Editing a nanobody against a bacterial DUF1259 protein

The starting design is a 116-residue nanobody modelled against a bacterial DUF1259 domain-containing protein. All structures and binding effects here are computed predictions, and none comes from an experiment.

Target sequence: MFSVPAMGVATAINLQATGATTAVATGDFVLIASEENPVARALRANGIAVTALHSHMLNENPRLLFMHFWGEGDAVKLARGLRAALDQMDIKRT

Starting nanobody: QVQLVESGGGLVQPGGRLRLSCAASGFTSDIFKMQWYRQSPGTERELVAAIYNIINLPDYGDSVKGRFTISRDNAKTTVYLEMNSLKPEDTATYYCSAIVNRVEYWGRGTQVTVSS

Computed backbone of the complex, before any changes:
Amino acid sequence: MFSVPAMGVATAINLQATGATTAVATGDFVLIASEENPVARALRANGIAVTALHSHMLNENPRLLFMHFWGEGDAVKLARGLRAALDQMDIKRT
Amino acid sequence: QVQLVESGGGLVQPGGRLRLSCAASGFTSDIFKMQWYRQSPGTERELVAAIYNIINLPDYGDSVKGRFTISRDNAKTTVYLEMNSLKPEDTATYYCSAIVNRVEYWGRGTQVTVSS
Repeated sequence: MFSVPAMGVATAINLQATGATTAVATGDFVLIASEENPVARALRANGIAVTALHSHMLNENPRLLFMHFWGEGDAVKLARGLRAALDQMDIKRT
Repeated sequence: QVQLVESGGGLVQPGGRLRLSCAASGFTSDIFKMQWYRQSPGTERELVAAIYNIINLPDYGDSVKGRFTISRDNAKTTVYLEMNSLKPEDTATYYCSAIVNRVEYWGRGTQVTVSS
């Protein structure tokens, strides 16, 4: 039985335990263009790989980007890395 | 109609406890982040605590770390602030904030007074 993925344009994060202190982080960030590099830098700095990046197909303003990620390792470090990436999503865009 | 309504403020003695609530309603998109700020007269608003809806790893201001706890209900429309070991310097108006689609919304605030 496959999990039904979340449908829509919202950021999705899955952090699943694989051991007492270890986990796998997967999902995607829904970003505007100015957020792309800061979010990618935060993910990479915390050992989380950016696995794909593609544009949303709708005629939107601002244009949305989907950034897929994957990481594994220490659960606390992964969670802190994901929070660091979320912190880069600026709320004061024009 | 978008609305954030804080409750739970009041007068408490030093060393006491309070629980603040912030109920969000009228949002048509998922809430990205909910936050507590506080402000004393003559000062700028200060971040007290924050939590992202999508990940349970709260952040706290240095002055409240270890004493306050932010949490949310299962529906993720109400955020709480458990305030323990209260001090006179915690006296302030406490404001709830929500970030939705990169726009920040504010409640009207609730007064907390810590006085002997």

Residues are numbered sequentially along each chain, without an antibody numbering scheme. The nanobody's CDR2 loop lies along a target helix, from A79 to D87, and also reaches T11, A12 and I13. CDR1 touches the target's L86 and M89, while CDR3 meets V30, I32, E35 and I91. Each variant is made from the working design, the best so far, and compared with it.

1. The nanobody's D59, in CDR2, rests against the target's R83. Does binding get worse or better with D59G? Prediction: Worse, most likely. The variant has no reliable placement on the target. Glycine removes a negative charge beside the arginine and loosens the backbone, and either could be responsible.

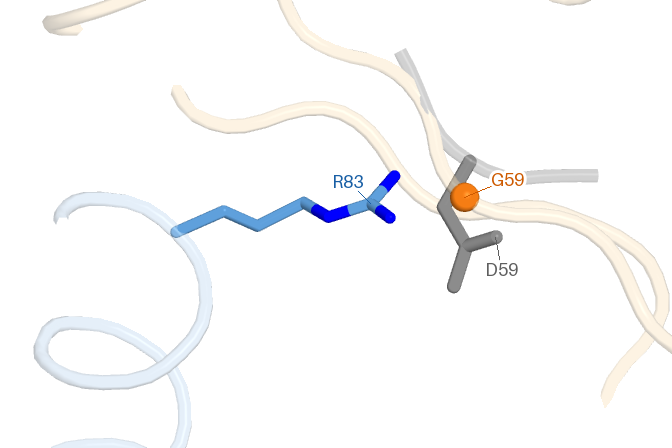
D59G beside the target's R83, with the old side chain gray, the new residue orange and the target's residues blue. In every panel, a dashed line is a polar contact in that particular model; the description keeps to bonds found in a majority of the models.

2. In CDR3, R102 forms a salt bridge with the target's E35, hydrogen-bonds to the V30 backbone and lies against I32. Does the R102D variant hold on as well as before? Prediction: No, far less well. No dependable binding position emerges. Aspartate is short and negative, so it probably forfeits both bonds and may repel E35.

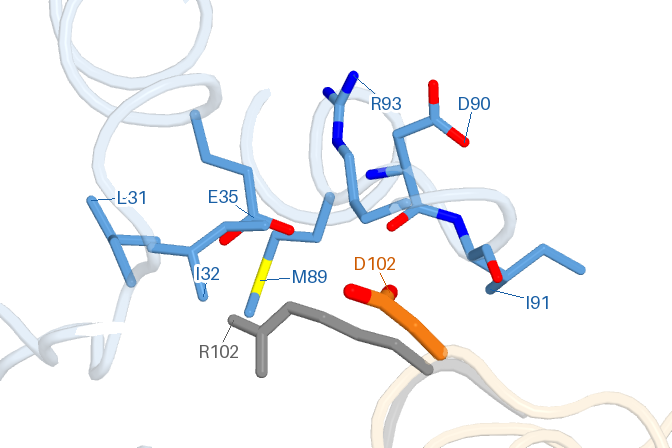
R102D laid onto the earlier pose, near the target's I32, E35 and D90.

3. CDR1's F32 touches the target's L86 and M89. CDR2's L57 touches A79, R80 and R83, and its backbone hydrogen-bonds to R83. How would F32S+L57F change the interaction? Prediction: It would strengthen it. S32 makes no lasting contact, while F57 keeps the leucine's contacts and adds V76. Elsewhere, the nanobody's K33 gains a salt bridge to D87, and R102 and E104 pair backbone to backbone with K92, though E104 leaves I91. The ring may help by covering more of the helix, but this variant cannot separate the two edits. Both enter the working design.

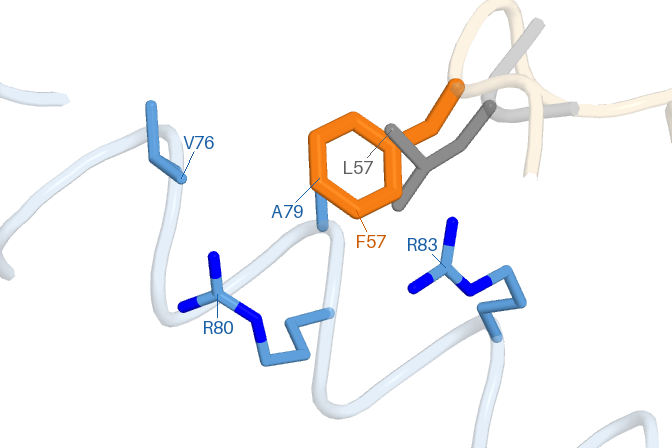
L57F beside the target's V76, A79, R80 and R83.

4. CDR2's P58 hydrogen-bonds through its backbone to the target's R83. Is binding worse or better with P58I? Prediction: Much worse, most likely. I58 has no stable contact, and the nanobody's Y52 loses its packing on L86 and its bonds to the L86 and D87 backbone. CDR3 gains contacts with the target's D90 and T94, which evidently do not compensate. Proline's rigidity may be what shapes CDR2 to the helix.

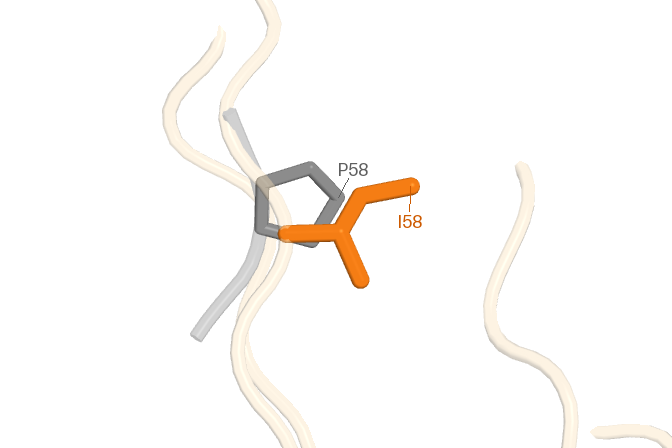
P58I, with no target residue close enough to be drawn.

5. The nanobody's F57 spans the target's V76, A79, R80 and R83. Does F57I keep as good a grip? Prediction: No, it holds on less well. Isoleucine retains A79 and R83, including the backbone hydrogen bond, but loses V76 and R80. A smaller side chain seems unable to cover this stretch as the ring does.

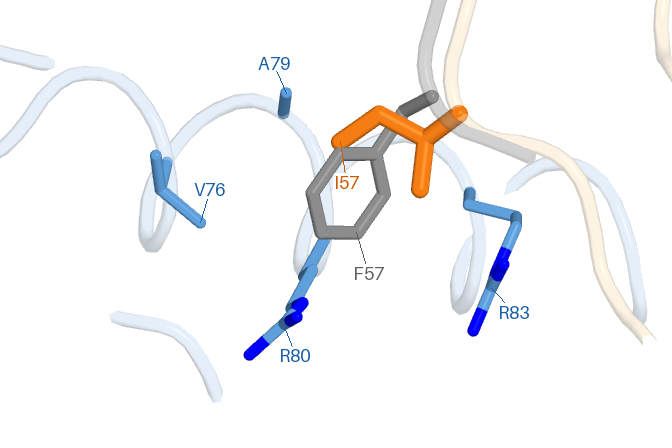
F57I beside the target's V76, A79, R80 and R83.

6. CDR2's Y52 lies against the target's R83, L86 and D87, hydrogen-bonding to D87 and to the backbone of L86 and D87. What would Y52N do to the interaction? Prediction: It would weaken it greatly. The model finds no convincing fit. Asparagine can form hydrogen bonds, but is probably too short to place them where tyrosine does.

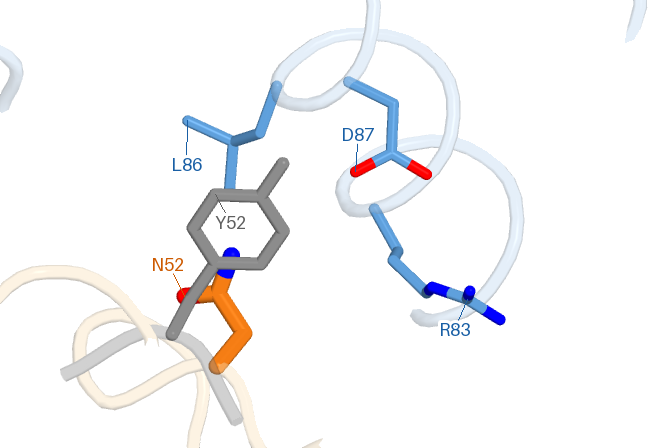
Y52N beside the target's R83, L86 and D87.

7. The nanobody's R102 now bonds to the target's K92 backbone as well as meeting V30, I32 and E35. Does binding get worse or better with R102Y? Prediction: Far worse, most likely. The placement becomes uncertain. Tyrosine offers bulk and a hydrogen-bond donor, but lacks the positive charge that presumably suits E35.

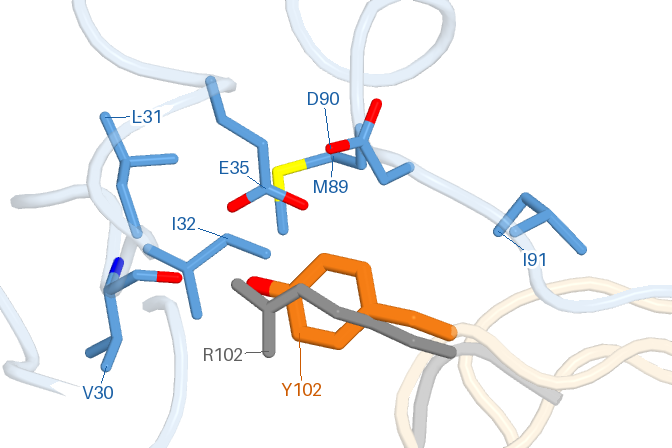
R102Y laid onto the earlier pose, near the target's V30, I32 and E35.

8. R102 also packs against the target's I32, a hydrophobic neighbour. Does R102F hold on as well as before? Prediction: No, much less well. There is again no trustworthy pose. Phenylalanine could in principle cover I32, but its ring can make neither the salt bridge to E35 nor the hydrogen bond to V30.

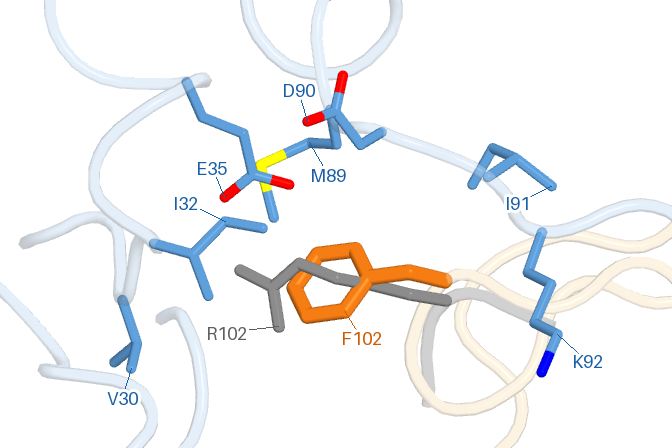
R102F laid onto the earlier pose, near the target's V30, I32, E35 and K92.

9. The nanobody's Y52 presents a hydroxyl group as it lies against the target's R83, L86 and D87. How would Y52S change the interaction? Prediction: It would weaken it sharply. The variant does not settle into a clear position. Serine keeps a hydroxyl, but close to its own backbone, probably out of reach of tyrosine's partners and with no ring to pack.

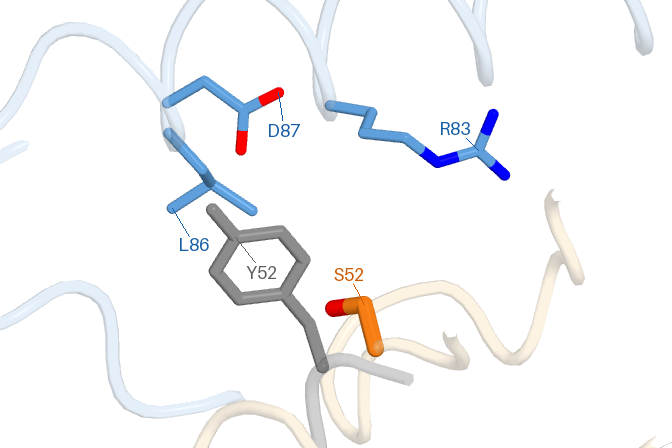
Y52S beside the target's R83, L86 and D87.

10. CDR2's I54 touches the target's T11, A12 and I13. Is binding worse or better with I54S? Prediction: Better, most likely. Serine still touches T11 and I13 but no longer A12. The contacts alone do not explain the gain, though a small polar residue may sit more easily beside the T11 loop. I54S joins the working design.

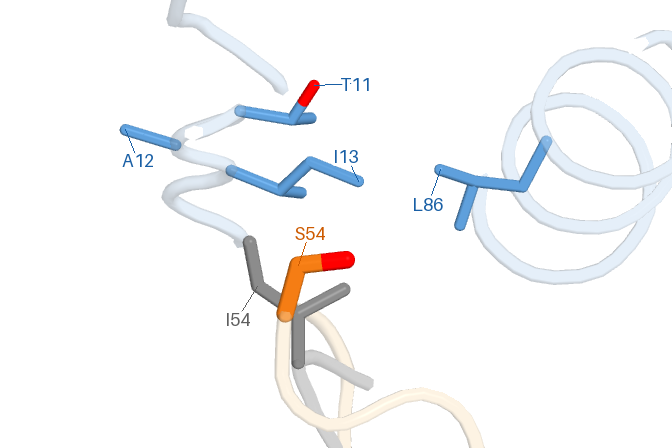
I54S beside the target's T11, A12, I13 and L86.

11. The nanobody's Y52 packs on the target's R83 and L86 and hydrogen-bonds to L86 and D87. Does Y52F hold on as well as before? Prediction: No, far less well. No reliable pose remains, although only the hydroxyl has been removed. Taken with the asparagine and serine variants, this suggests that the site needs both the ring and the hydroxyl at its tip.

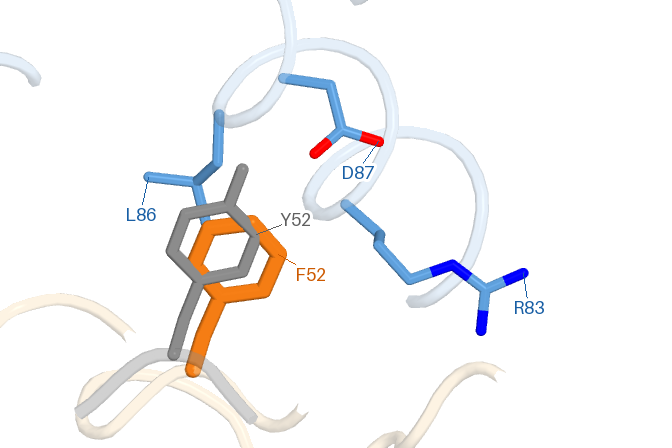
Y52F beside the target's R83, L86 and D87.

12. Next to Y52, with its bonds to the target's L86 and D87, the nanobody's N53 makes no regular contact. How would Y52N+N53M change the interaction? Prediction: It would weaken it greatly. The model cannot place the variant with confidence. Y52N alone did similar harm in an earlier design, so the missing tyrosine is probably explanation enough, and methionine's own effect is unknown.

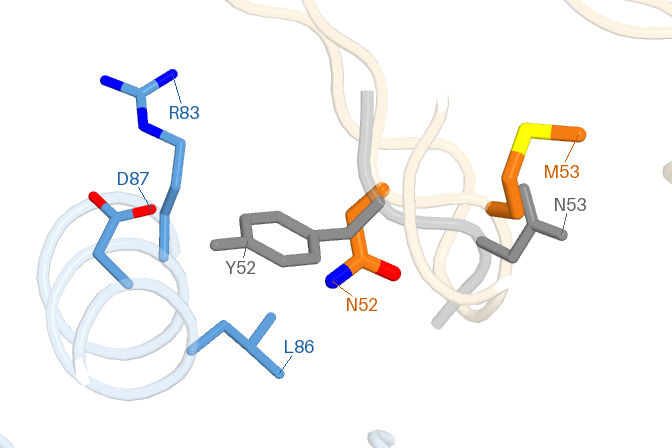
Y52N+N53M laid onto the earlier pose, near the target's R83, L86 and D87.

13. The nanobody's R102 still contacts the target's V30, I32, E35 and K92. Does binding get worse or better with R102L? Prediction: Much worse, most likely. The binding position is again unresolved. Leucine partly mimics arginine's hydrocarbon stem but lacks its charged tip. Acidic, aromatic and aliphatic replacements all fare badly, which points to that tip as the important feature.

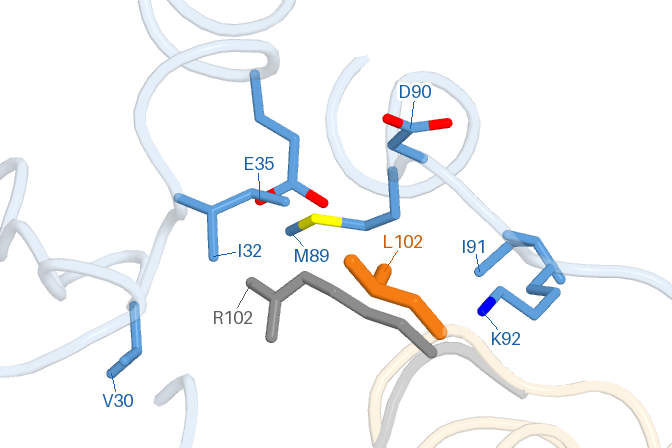
R102L laid onto the earlier pose, near the target's V30, I32, E35 and K92.

14. CDR1's K33 forms a salt bridge with the target's D87, and CDR2's D59 now forms one with R83. Does K33Y+D59W keep as good a hold? Prediction: No, a far weaker one. No credible pose is found. Two charge pairs give way to bulky neutral rings, so lost attraction or crowding could be the cause, and neither edit can be singled out.

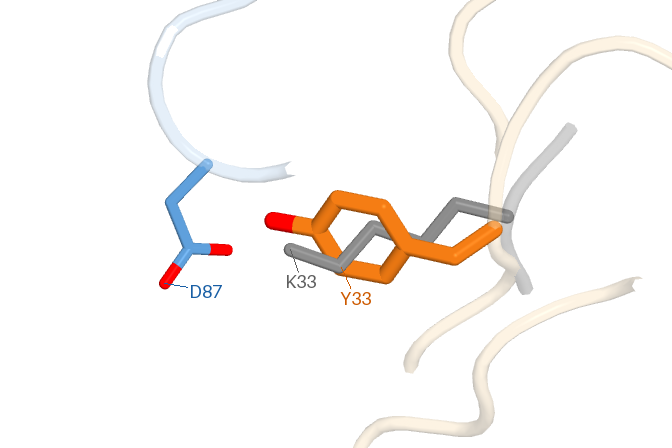
The K33Y edit laid onto the earlier pose, near the target's D87.

15. The nanobody's F57 covers the target's V76, A79, R80 and R83, with a backbone hydrogen bond to R83. What would F57L, restoring the starting residue, do to the interaction? Prediction: It would weaken it greatly. Leucine touches A79, R80 and R83 but loses V76 and the hydrogen bond. This supports a real contribution from the ring, since both aliphatic replacements miss V76 and do worse.

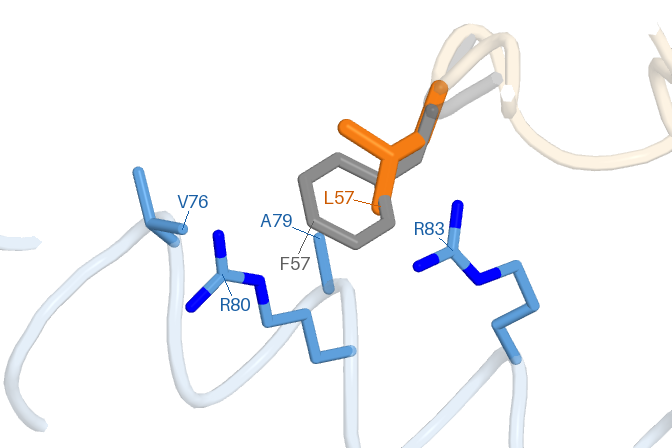
F57L beside the target's V76, A79, R80 and R83.

16. CDR2's I55 touches the target's I13, A79 and L82. Is binding worse or better with I55L? Prediction: Better, most likely. Leucine keeps I13 and L82, gives up A79 and gains R83 and L86. It is the same size as isoleucine but branches farther from the backbone, which may fit the hydrophobic patch between strand and helix more closely. I55L is carried forward.

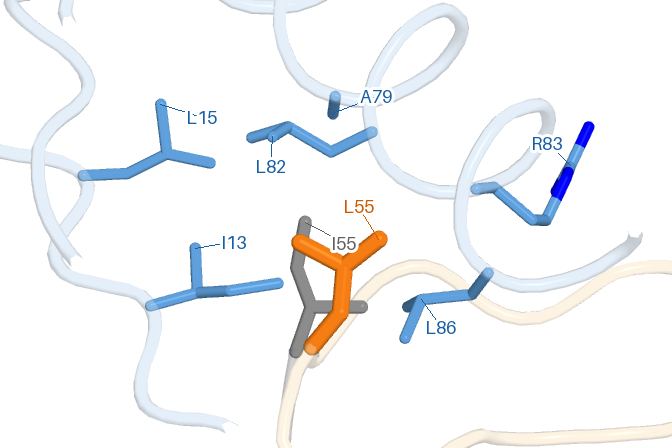
I55L among the target's I13, L15, A79, L82, R83 and L86.

The best design overall carries F32S+I54S+I55L+L57F. It is predicted to bind far better than the starting nanobody, with a confidently modelled interface.

Final sequence: QVQLVESGGGLVQPGGRLRLSCAASGFTSDISKMQWYRQSPGTERELVAAIYNSLNFPDYGDSVKGRFTISRDNAKTTVYLEMNSLKPEDTATYYCSAIVNRVEYWGRGTQVTVSS

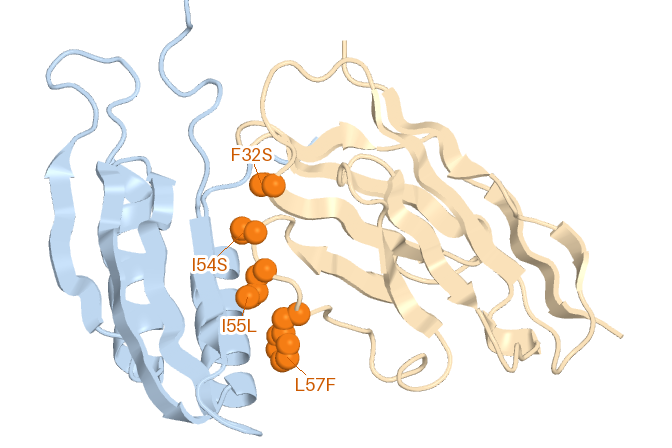
The final complex, with the target pale blue, the nanobody pale orange and the side chains that differ from the start as orange spheres.

What does this target want from a binder? The predictions favor a CDR2 closely fitted to the helix around the target's R83. That means tyrosine at 52 to bond with L86 and D87, leucine at 55 against I13, L82 and L86, and phenylalanine at 57 reaching V76. It also means proline at 58, aspartate at 59 facing R83, and serine rather than isoleucine at 54. In CDR3, they favor arginine at 102, pairing with the target's E35 and bonding to the V30 backbone.

The predictions argue against removing either the ring or the hydroxyl of Y52, making position 102 neutral or negative, putting a smaller aliphatic residue at 57, and giving up P58 or D59. Extra hydrophobic bulk appears to be no substitute for these specific hydrogen bonds and charge pairs.